Interviewer: The target is a putative zinc ribbon domain-containing protein from Bacilli: MAKTPQCQSCGMPMNKPEEFGTEKDGTRSEKFCLKCYENGEWTNPDATFDEFYEISLKGFQESDMSKVGKFFLNKMYTKKFLKKLERWR

The starting binder is a nanobody, numbered sequentially along its chain: QLQLVESGGGLVQAGGSLRLSCTASGSTQVSGWFRQGPGKEREFVAVINWLDGKTYYVDSVKGRFTISRDNAKNTLYLQMNSLKSEDTAVYYCAAMSRILGFKVYWGKGTRVTVSS

Folding the sequences together gives this model.
Amino acid sequence: MAKTPQCQSCGMPMNKPEEFGTEKDGTRSEKFCLKCYENGEWTNPDATFDEFYEISLKGFQESDMSKVGKFFLNKMYTKKFLKKLERWR
Amino acid sequence: QLQLVESGGGLVQAGGSLRLSCTASGSTQVSGWFRQGPGKEREFVAVINWLDGKTYYVDSVKGRFTISRDNAKNTLYLQMNSLKSEDTAVYYCAAMSRILGFKVYWGKGTRVTVSS
């Protein structure tokens, strides 16, 4: 069964090729989304984990997600969850 | 593609108890219960984070309802004690799956009727 890949930086699901980030040569990343990883580099390379967590959570809370979706995300999108992703281990 | 099936609803006298169950077709990271009473909007009842076990309740059910889970069975429970007529509603299970990111999936609901 194929899984929907999750960005290993912010947890965003990546369902379509354009949602994946890019390497320096323009090819698609296999692990990171376009918001986190562009042209072979992190979009926030100097952010600490705590700074990135706050920025990422705020971005999801300001998205077009439903009210119930944002409520659930607030309860699941914790530092503990994010620390399990490859970028932050 | 995450399916949620509720059970356990029914008719119960005020002061009585019921236990609702919600079985998921796959693992979830956060799940909970909402309810919609006659002529009312759907409202939050209880939620549990499956990673850390934290629970949250609407004030009107605190001390009377308990949300819990059985990880091995992918099953969420709501133990409802000291039921009141205002608890009459269709109860819906909802969940967010780690595999599917941030989409919310809903069950079809199970009806609870509390008679006086």
């Amino acid at each position: 069964m194929a899984k929907t890949p999750q960005c290993q930086s912010c947890g965003m699901p990546m369902n379509k090729p354009e949602e994946f980030g890019t390497e320096k040569d323009g090819t698609r990343s296999e692990k990171f989304c376009l918001k986190c990883y562009e042209n072979g580099e992190w979009t926030n390379p100097d952010a600490t984990f705590d700074e990135f967590y706050e920025i990422s959570l705020k971005g999801f809370q300001e998205s077009d997600m439903s009210k119930v979706g944002k409520f659930f995300l607030n309860k699941m999108y914790t530092k503990k969850f994010l620390k399990k992703l490859e970028r932050w281990r | 593609q995450l399916q949620l099936v509720e059970s356990g609803g029914g008719l119960v006298q005020a002061g009585g108890s019921l236990r609702l169950s919600c079985t998921a077709s796959g693992s979830t990271q956060v799940s909970g219960w909402f309810r919609q009473g006659p002529g009312k909007e759907r409202e939050f009842v209880a939620v549990i984070n499956w990673l850390d076990g934290k629970t949250y309740y609407v004030d009107s059910v605190k001390g009377r309802f308990t949300i819990s889970r059985d990880n091995a069975k992918n099953t969420l429970y709501l133990q409802m004690n000291s039921l009141k007529s205002e608890d009459t509603a269709v109860y819906y299970c909802a969940a967010m799956s780690r595999i599917l990111g941030f989409k919310v999936y809903w069950g079809k609901g199970t009806r609870v009727t509390v008679s006086s």

How does it sit?

Designer: It covers a largely helical, hydrophobic patch. Binder Phe34, Phe44, Val47, Val104 and Trp106 gather around target Val68, Phe71 and Phe72, while binder Val30, Met96 and Phe102 meet target Met76. Binder Asn49 hydrogen-bonds to the backbone of target Lys75. All structures and outcomes here come from computed predictions, not measurements.

Interviewer: Would Tyr56→Val + Gly101→Glu help or hurt the interaction?

Designer: Hurt, by prediction. Binder Tyr56 lies against target Lys75, and binder Gly101 grazes target Pro13. The mutant has no reliable pose, so contacts cannot show which change is responsible.

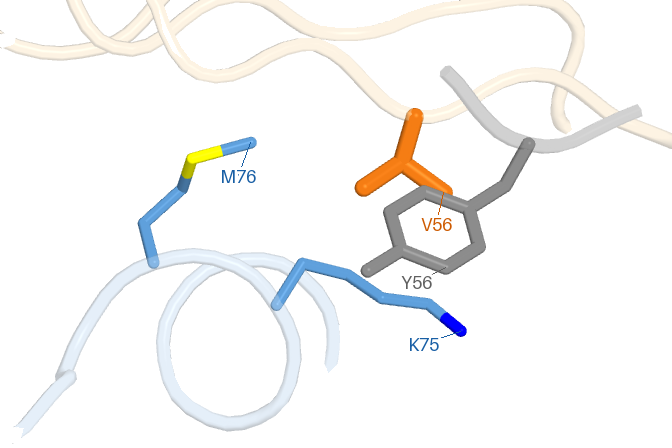
Tyr56→Val is shown near target Lys75 and Met76, with the old side chain gray, the new one orange and target residues blue. Here and below, any dashes link polar atoms that lie close in one sampled model; the discussion ignores those that don't recur across predictions.

Interviewer: Where does Met96→Leu + Phe102→Gly land relative to the parent, the best design so far?

Designer: Below it in the predictions. Binder Met96 and Phe102 both cover target Leu73 and Met76, and the ring also reaches Pro13, Phe60 and Met65. Lost hydrophobic packing is a plausible cause, but the mutant cannot be placed with confidence.

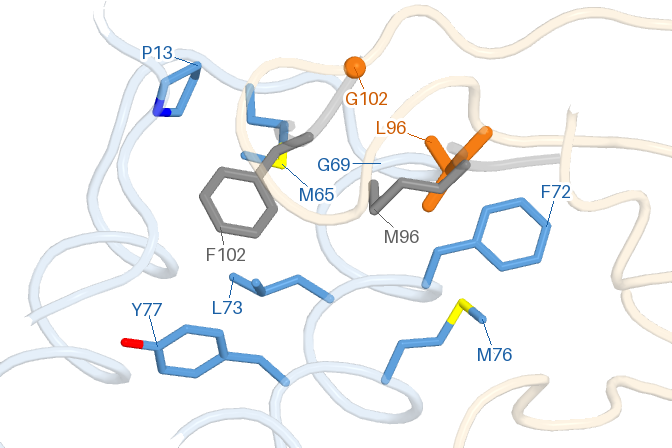
Met96→Leu + Phe102→Gly is shown with target Pro13, Met65, Phe72, Leu73 and Met76.

Interviewer: Tell me if Met96→Asn + Ile99→Gln compromises binding.

Designer: Yes, predicted binding is compromised. Binder Asn96 keeps target Phe72 but gives up Gly69, Leu73 and Met76, while binder residue 99 moves from target Lys3 to Thr4 and Pro13. A short, polar residue at 96 probably suits this greasy surface poorly, though either change could contribute.

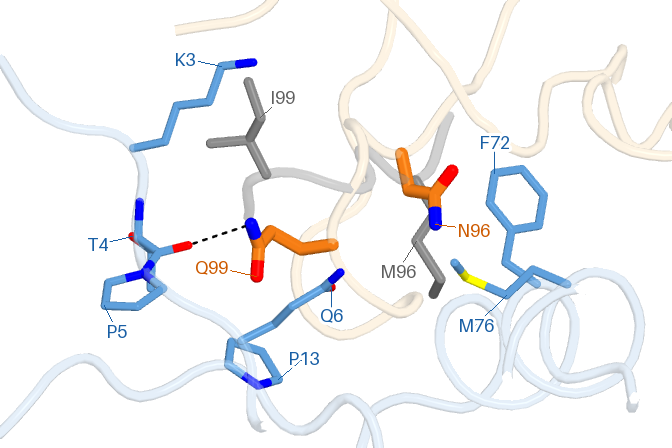
Met96→Asn + Ile99→Gln is shown with target Lys3, Thr4, Pro13, Phe72 and Met76.

Interviewer: Does Phe102→Gly alone make this a weaker binder?

Designer: Yes, it is predicted to be weaker, and its pose is uncertain. In this parent, the ring seems to anchor its loop to the target patch around Pro13, Phe60 and Met65.

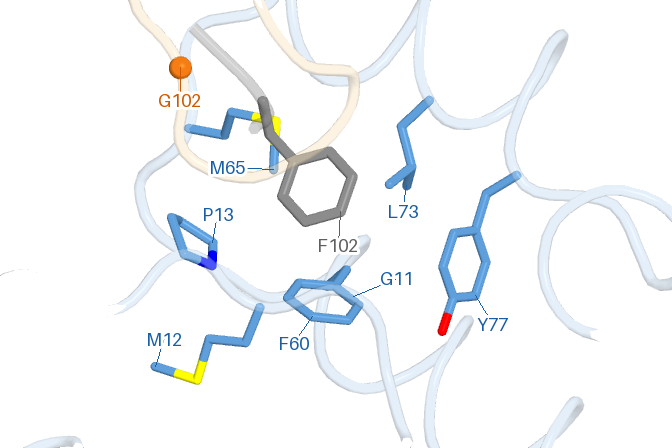
Phe102→Gly is shown with target Gly11, Pro13, Phe60, Met65 and Leu73.

Interviewer: Does Arg98→Met + Ile99→Ser render the binder less effective?

Designer: No, more effective as modelled, and this becomes the parent. Binder Arg98 only brushes target Gln6, whereas Met98 settles against target Met76 and Phe81, natural partners for a flexible, nonpolar side chain. Binder Ser99 keeps the contact with target Lys3 and adds a backbone-to-backbone hydrogen bond with Thr4. Either change may account for the gain.

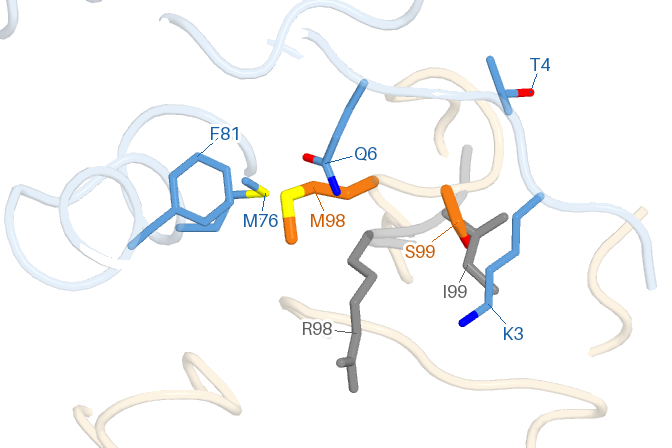
Arg98→Met + Ile99→Ser is shown with target Lys3, Thr4, Gln6, Met76 and Phe81.

Interviewer: True or false: Val47→Tyr + Ala95→Phe changes binding very little.

Designer: False; predicted binding deteriorates sharply. Binder residue 47 trades target Phe72 for Lys75, and binder Phe95 finds no stable partner on the target. Binder Leu51 also loses target Lys80 and Phe81, suggesting that the added bulk disturbs the wider fit.

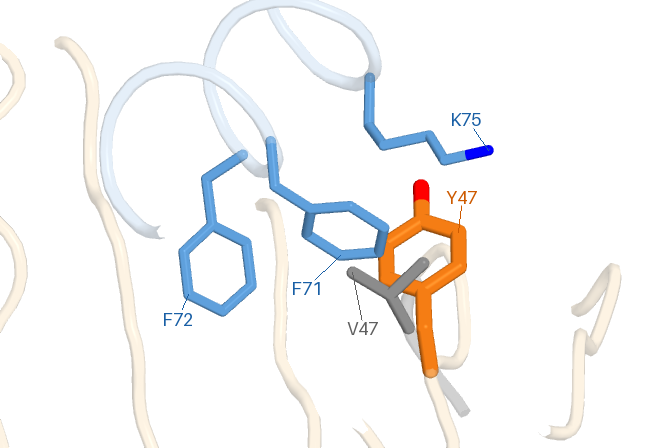
Val47→Tyr is shown with target Phe71, Phe72 and Lys75.

Interviewer: Would Gln29→Val + Val104→Leu help or hurt?

Designer: It is predicted to hurt. Binder residue 29 still meets target Met76, and residue 104 still meets target Val68 and Phe72. Binder Phe102 loses target Met65, but otherwise the contacts explain little.

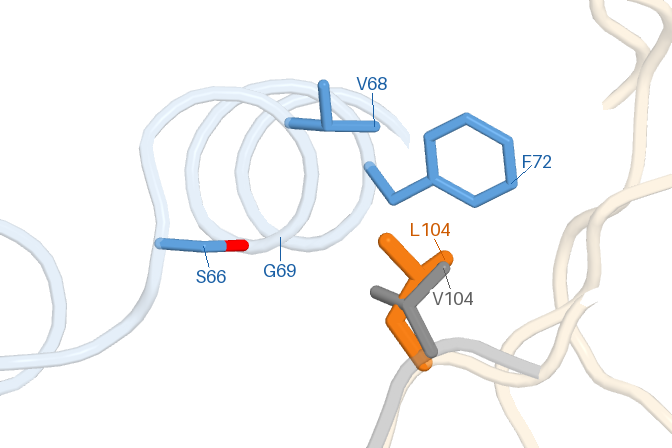
Val104→Leu is shown with target Ser66, Val68, Gly69 and Phe72.

Interviewer: Where does Ser31→Glu + Leu51→Glu land relative to the parent?

Designer: Below it, as computed. In this parent, binder Leu51 rests against target Lys80, Phe81 and Lys84. Glutamate replaces that packing with a salt bridge to Lys84, perhaps a poor trade, since water competes for charged groups. Binder residue 31 hardly touches target Phe72 either way, though its new charge may also cost something.

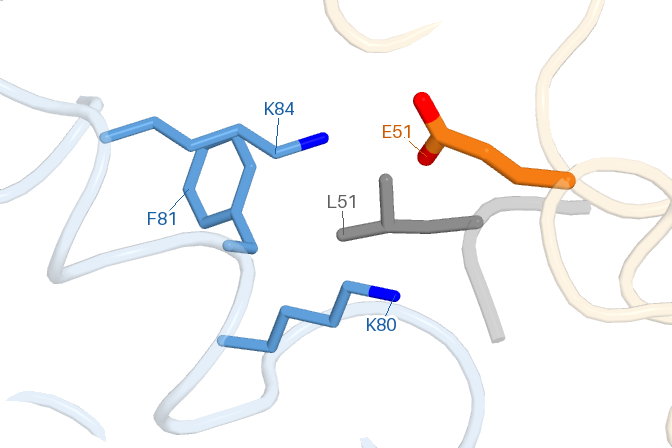
Leu51→Glu is shown with target Lys80, Phe81 and Lys84.

Interviewer: Tell me if Val30→Ala compromises binding.

Designer: Yes, it is expected to. Alanine still touches target Phe72 and Met76, but it presumably fills the space between them less fully than branched valine.

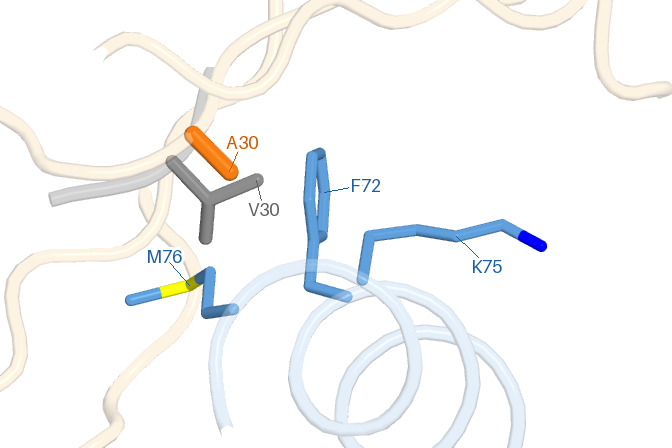
Val30→Ala is shown with target Phe72, Lys75 and Met76.

Interviewer: Does Gln29→Asp + Ser31→Ala make this a weaker binder?

Designer: No, a stronger one by prediction, and both changes join the parent. Their own contacts persist, with residue 29 against target Met76 and residue 31 skimming target Phe72. Elsewhere, binder Met98 gains target Gly11, Phe60 and Tyr77, while binder Met96 loses target Gly69 and binder Phe102 loses target Met76. The benefit may be indirect, through resettling of that loop.

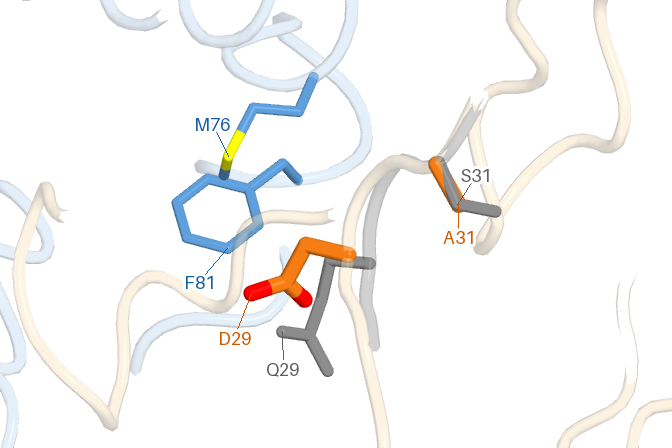
Gln29→Asp + Ser31→Ala is shown with target Met76 and Phe81.

Interviewer: True or false: Ser99→Thr + Val104→Lys changes binding very little.

Designer: False; modelled binding deteriorates greatly. Binder Thr99 lacks the backbone hydrogen bond to target Thr4. Binder Lys104 hydrogen-bonds to target Ser66 and touches Val68 and Gly69, but leaves Phe72. Both the lost backbone bond and a charge beside the hydrophobic patch could matter.

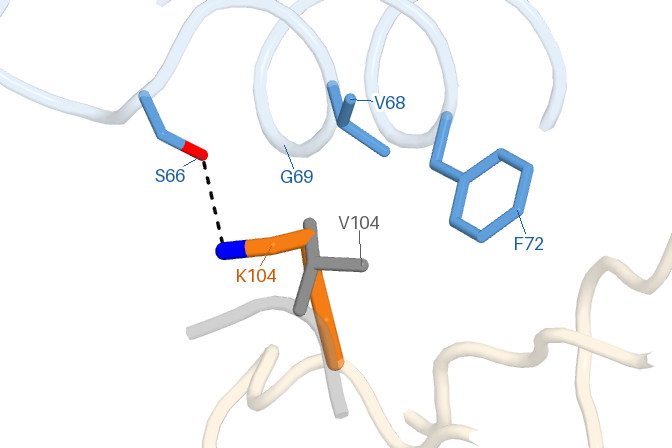
Val104→Lys is shown with target Ser66, Val68, Gly69 and Phe72.

Interviewer: Would Val47→Phe + Asn49→Leu help or hurt?

Designer: Hurt badly, the prediction says. Binder Phe47 keeps target Phe71 and Phe72 and adds Lys75, but leucine's side chain cannot replace the hydrogen bond from binder Asn49 to that lysine's backbone. Binder Leu51 also loses target Phe81 and Lys84. Crowding, the missing bond or both may be responsible.

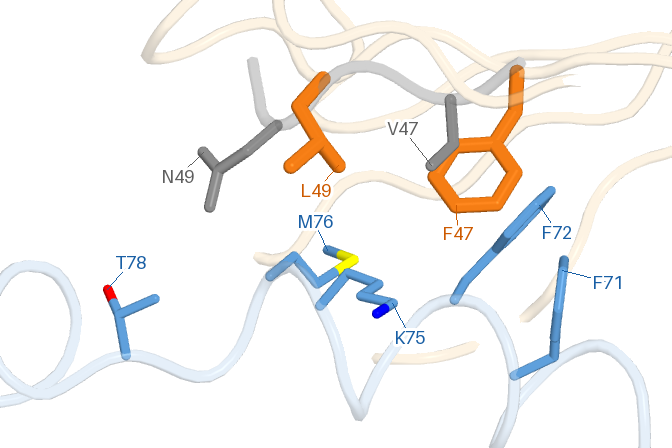
Val47→Phe + Asn49→Leu is shown with target Phe71, Phe72 and Lys75.

Interviewer: Where does Phe102→Gly land relative to the present parent?

Designer: Above it in the predictions, so it is carried forward. The ring's packing against target Pro13, Phe60 and Met65 is mostly gone, but binder Met98 gains target Gln6 while releasing Gly11 and Tyr77, and binder Leu100 reaches target Met1. The same change hurts the starting design, which has Arg98. With Met98 covering target Pro13 and Phe60, the ring may be dispensable, and glycine may let the loop settle better.

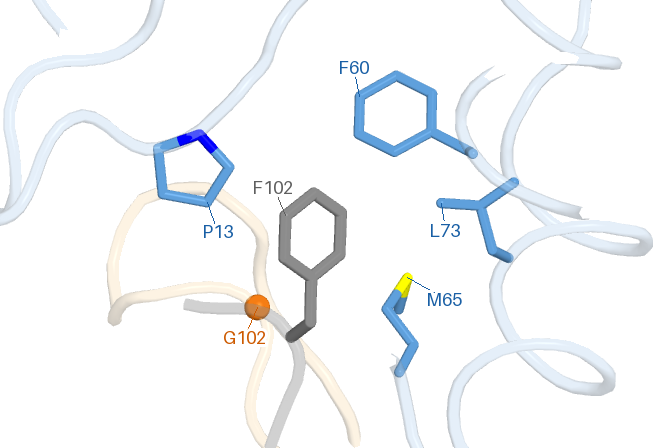
Phe102→Gly is shown with target Pro13, Phe60, Met65 and Leu73.

Interviewer: Tell me if Gly32→Asp compromises binding.

Designer: Yes, severely in the prediction. Binder Gly32 scarcely reaches target Phe72, whereas aspartate presses against it, and binder Phe34 loses target Val68. The likely cost is burying a charge against a nonpolar ring where there is little room.

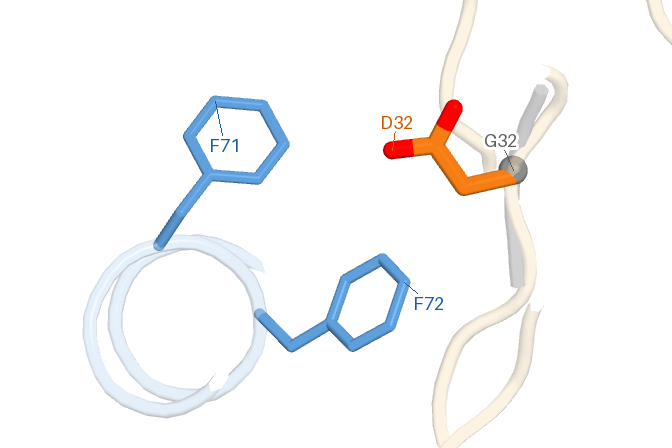
Gly32→Asp is shown with target Phe71 and Phe72.

Interviewer: Does Asp29→Ser make this a weaker binder?

Designer: Yes, weaker as modelled. The shorter serine only grazes target Met76. Binder Met98 also loses target Phe60, and binder Leu100 loses target Met1, so aspartate may help position the neighbouring loop.

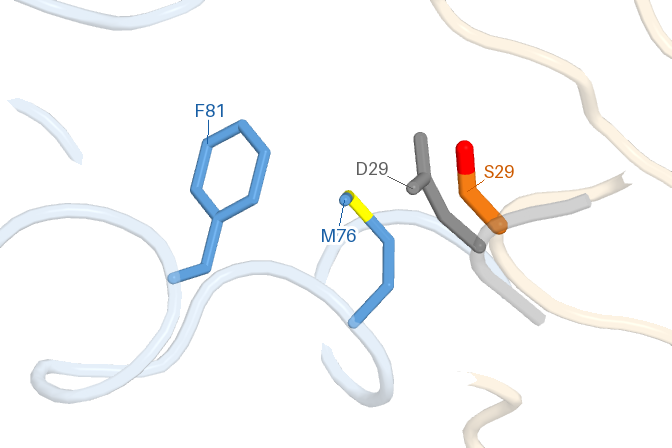
Asp29→Ser is shown with target Met76 and Phe81.

Interviewer: Does Asp29→Thr + Met98→Phe render the binder less effective?

Designer: Yes, far less effective by prediction, and the pose shifts. Binder Met98 spans target Gln6, Pro13, Phe60, Met76 and Phe81, whereas Phe98 rests only on target Tyr77. Binder residue 29 leaves target Met76, and binder Asn49 loses its hydrogen bond. A rigid ring may not fit where methionine bends, though the change at 29 could share the blame.

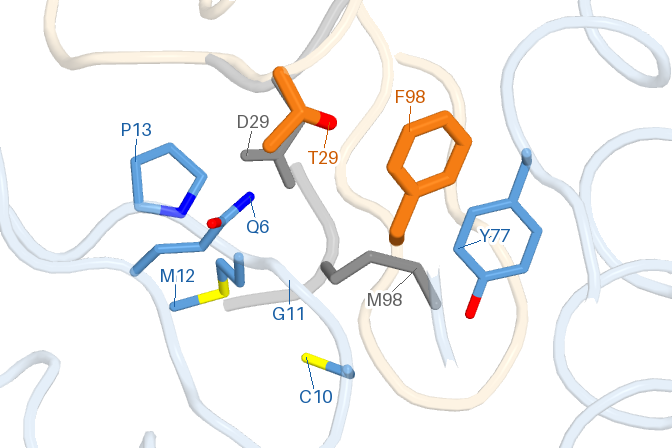
Asp29→Thr + Met98→Phe is shown with target Gln6, Gly11, Pro13 and Tyr77, the old binder laid onto the new pose.

Interviewer: True or false: Ser99→Met + Gly102→Phe changes binding very little.

Designer: False; predicted binding deteriorates. Binder Met99 touches target Thr4, Gln6 and Pro13 but lacks the backbone hydrogen bond. The restored ring meets target Phe60, Met65 and Leu73, while binder Met98 exchanges target Gln6 and Pro13 for Gly11 and Tyr77. The extra packing apparently does not repay what it displaces.

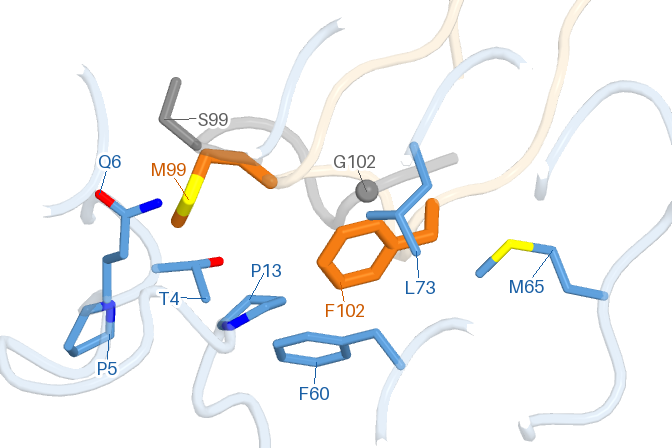
Ser99→Met + Gly102→Phe is shown with target Thr4, Gln6, Pro13, Phe60, Met65 and Leu73.

Interviewer: Which design comes out best overall?

Designer: The one carrying Gln29→Asp + Ser31→Ala + Arg98→Met + Ile99→Ser + Phe102→Gly. It has a confidently modelled interface and is predicted to bind far better than the start: QLQLVESGGGLVQAGGSLRLSCTASGSTDVAGWFRQGPGKEREFVAVINWLDGKTYYVDSVKGRFTISRDNAKNTLYLQMNSLKSEDTAVYYCAAMSMSLGGKVYWGKGTRVTVSS

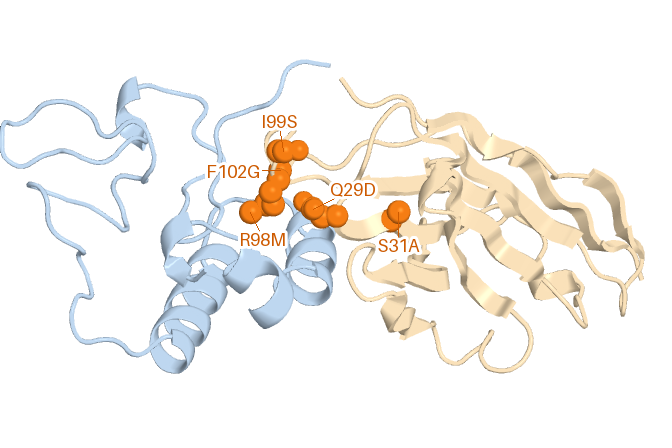
The whole final complex is shown with the target pale blue, the binder pale orange and side chains that differ from the start as orange spheres.

Interviewer: What does this target want from a binder?

Designer: The predictions favor a close-fitting hydrophobic surface over target Val68, Phe71, Phe72, Leu73 and Met76. On the binder, that means compact valines at 30, 47 and 104, aromatic rings at 34, 44 and 106, and methionine at 96. Another flexible methionine at binder position 98 reaches target Pro13, Phe60 and Phe81. Alongside binder Met98, Ser99, Asp29 and Ala31, glycine is favored at 102, whereas the starting loop does better with phenylalanine.

Around the edge, the predictions favor hydrogen bonds to the target backbone, from binder Asn49 to target Lys75 and from the backbone of binder Ser99 to target Thr4, with binder Leu51 and Tyr56 lying along target lysines. They disfavor shrinking binder Val30 or Asp29, or placing aspartate at 32 against target Phe72. With less certainty, because those changes come in pairs, they also disfavor rings at binder positions 47 and 98, charges at 51 and 104, and substitutions that sacrifice either backbone hydrogen bond.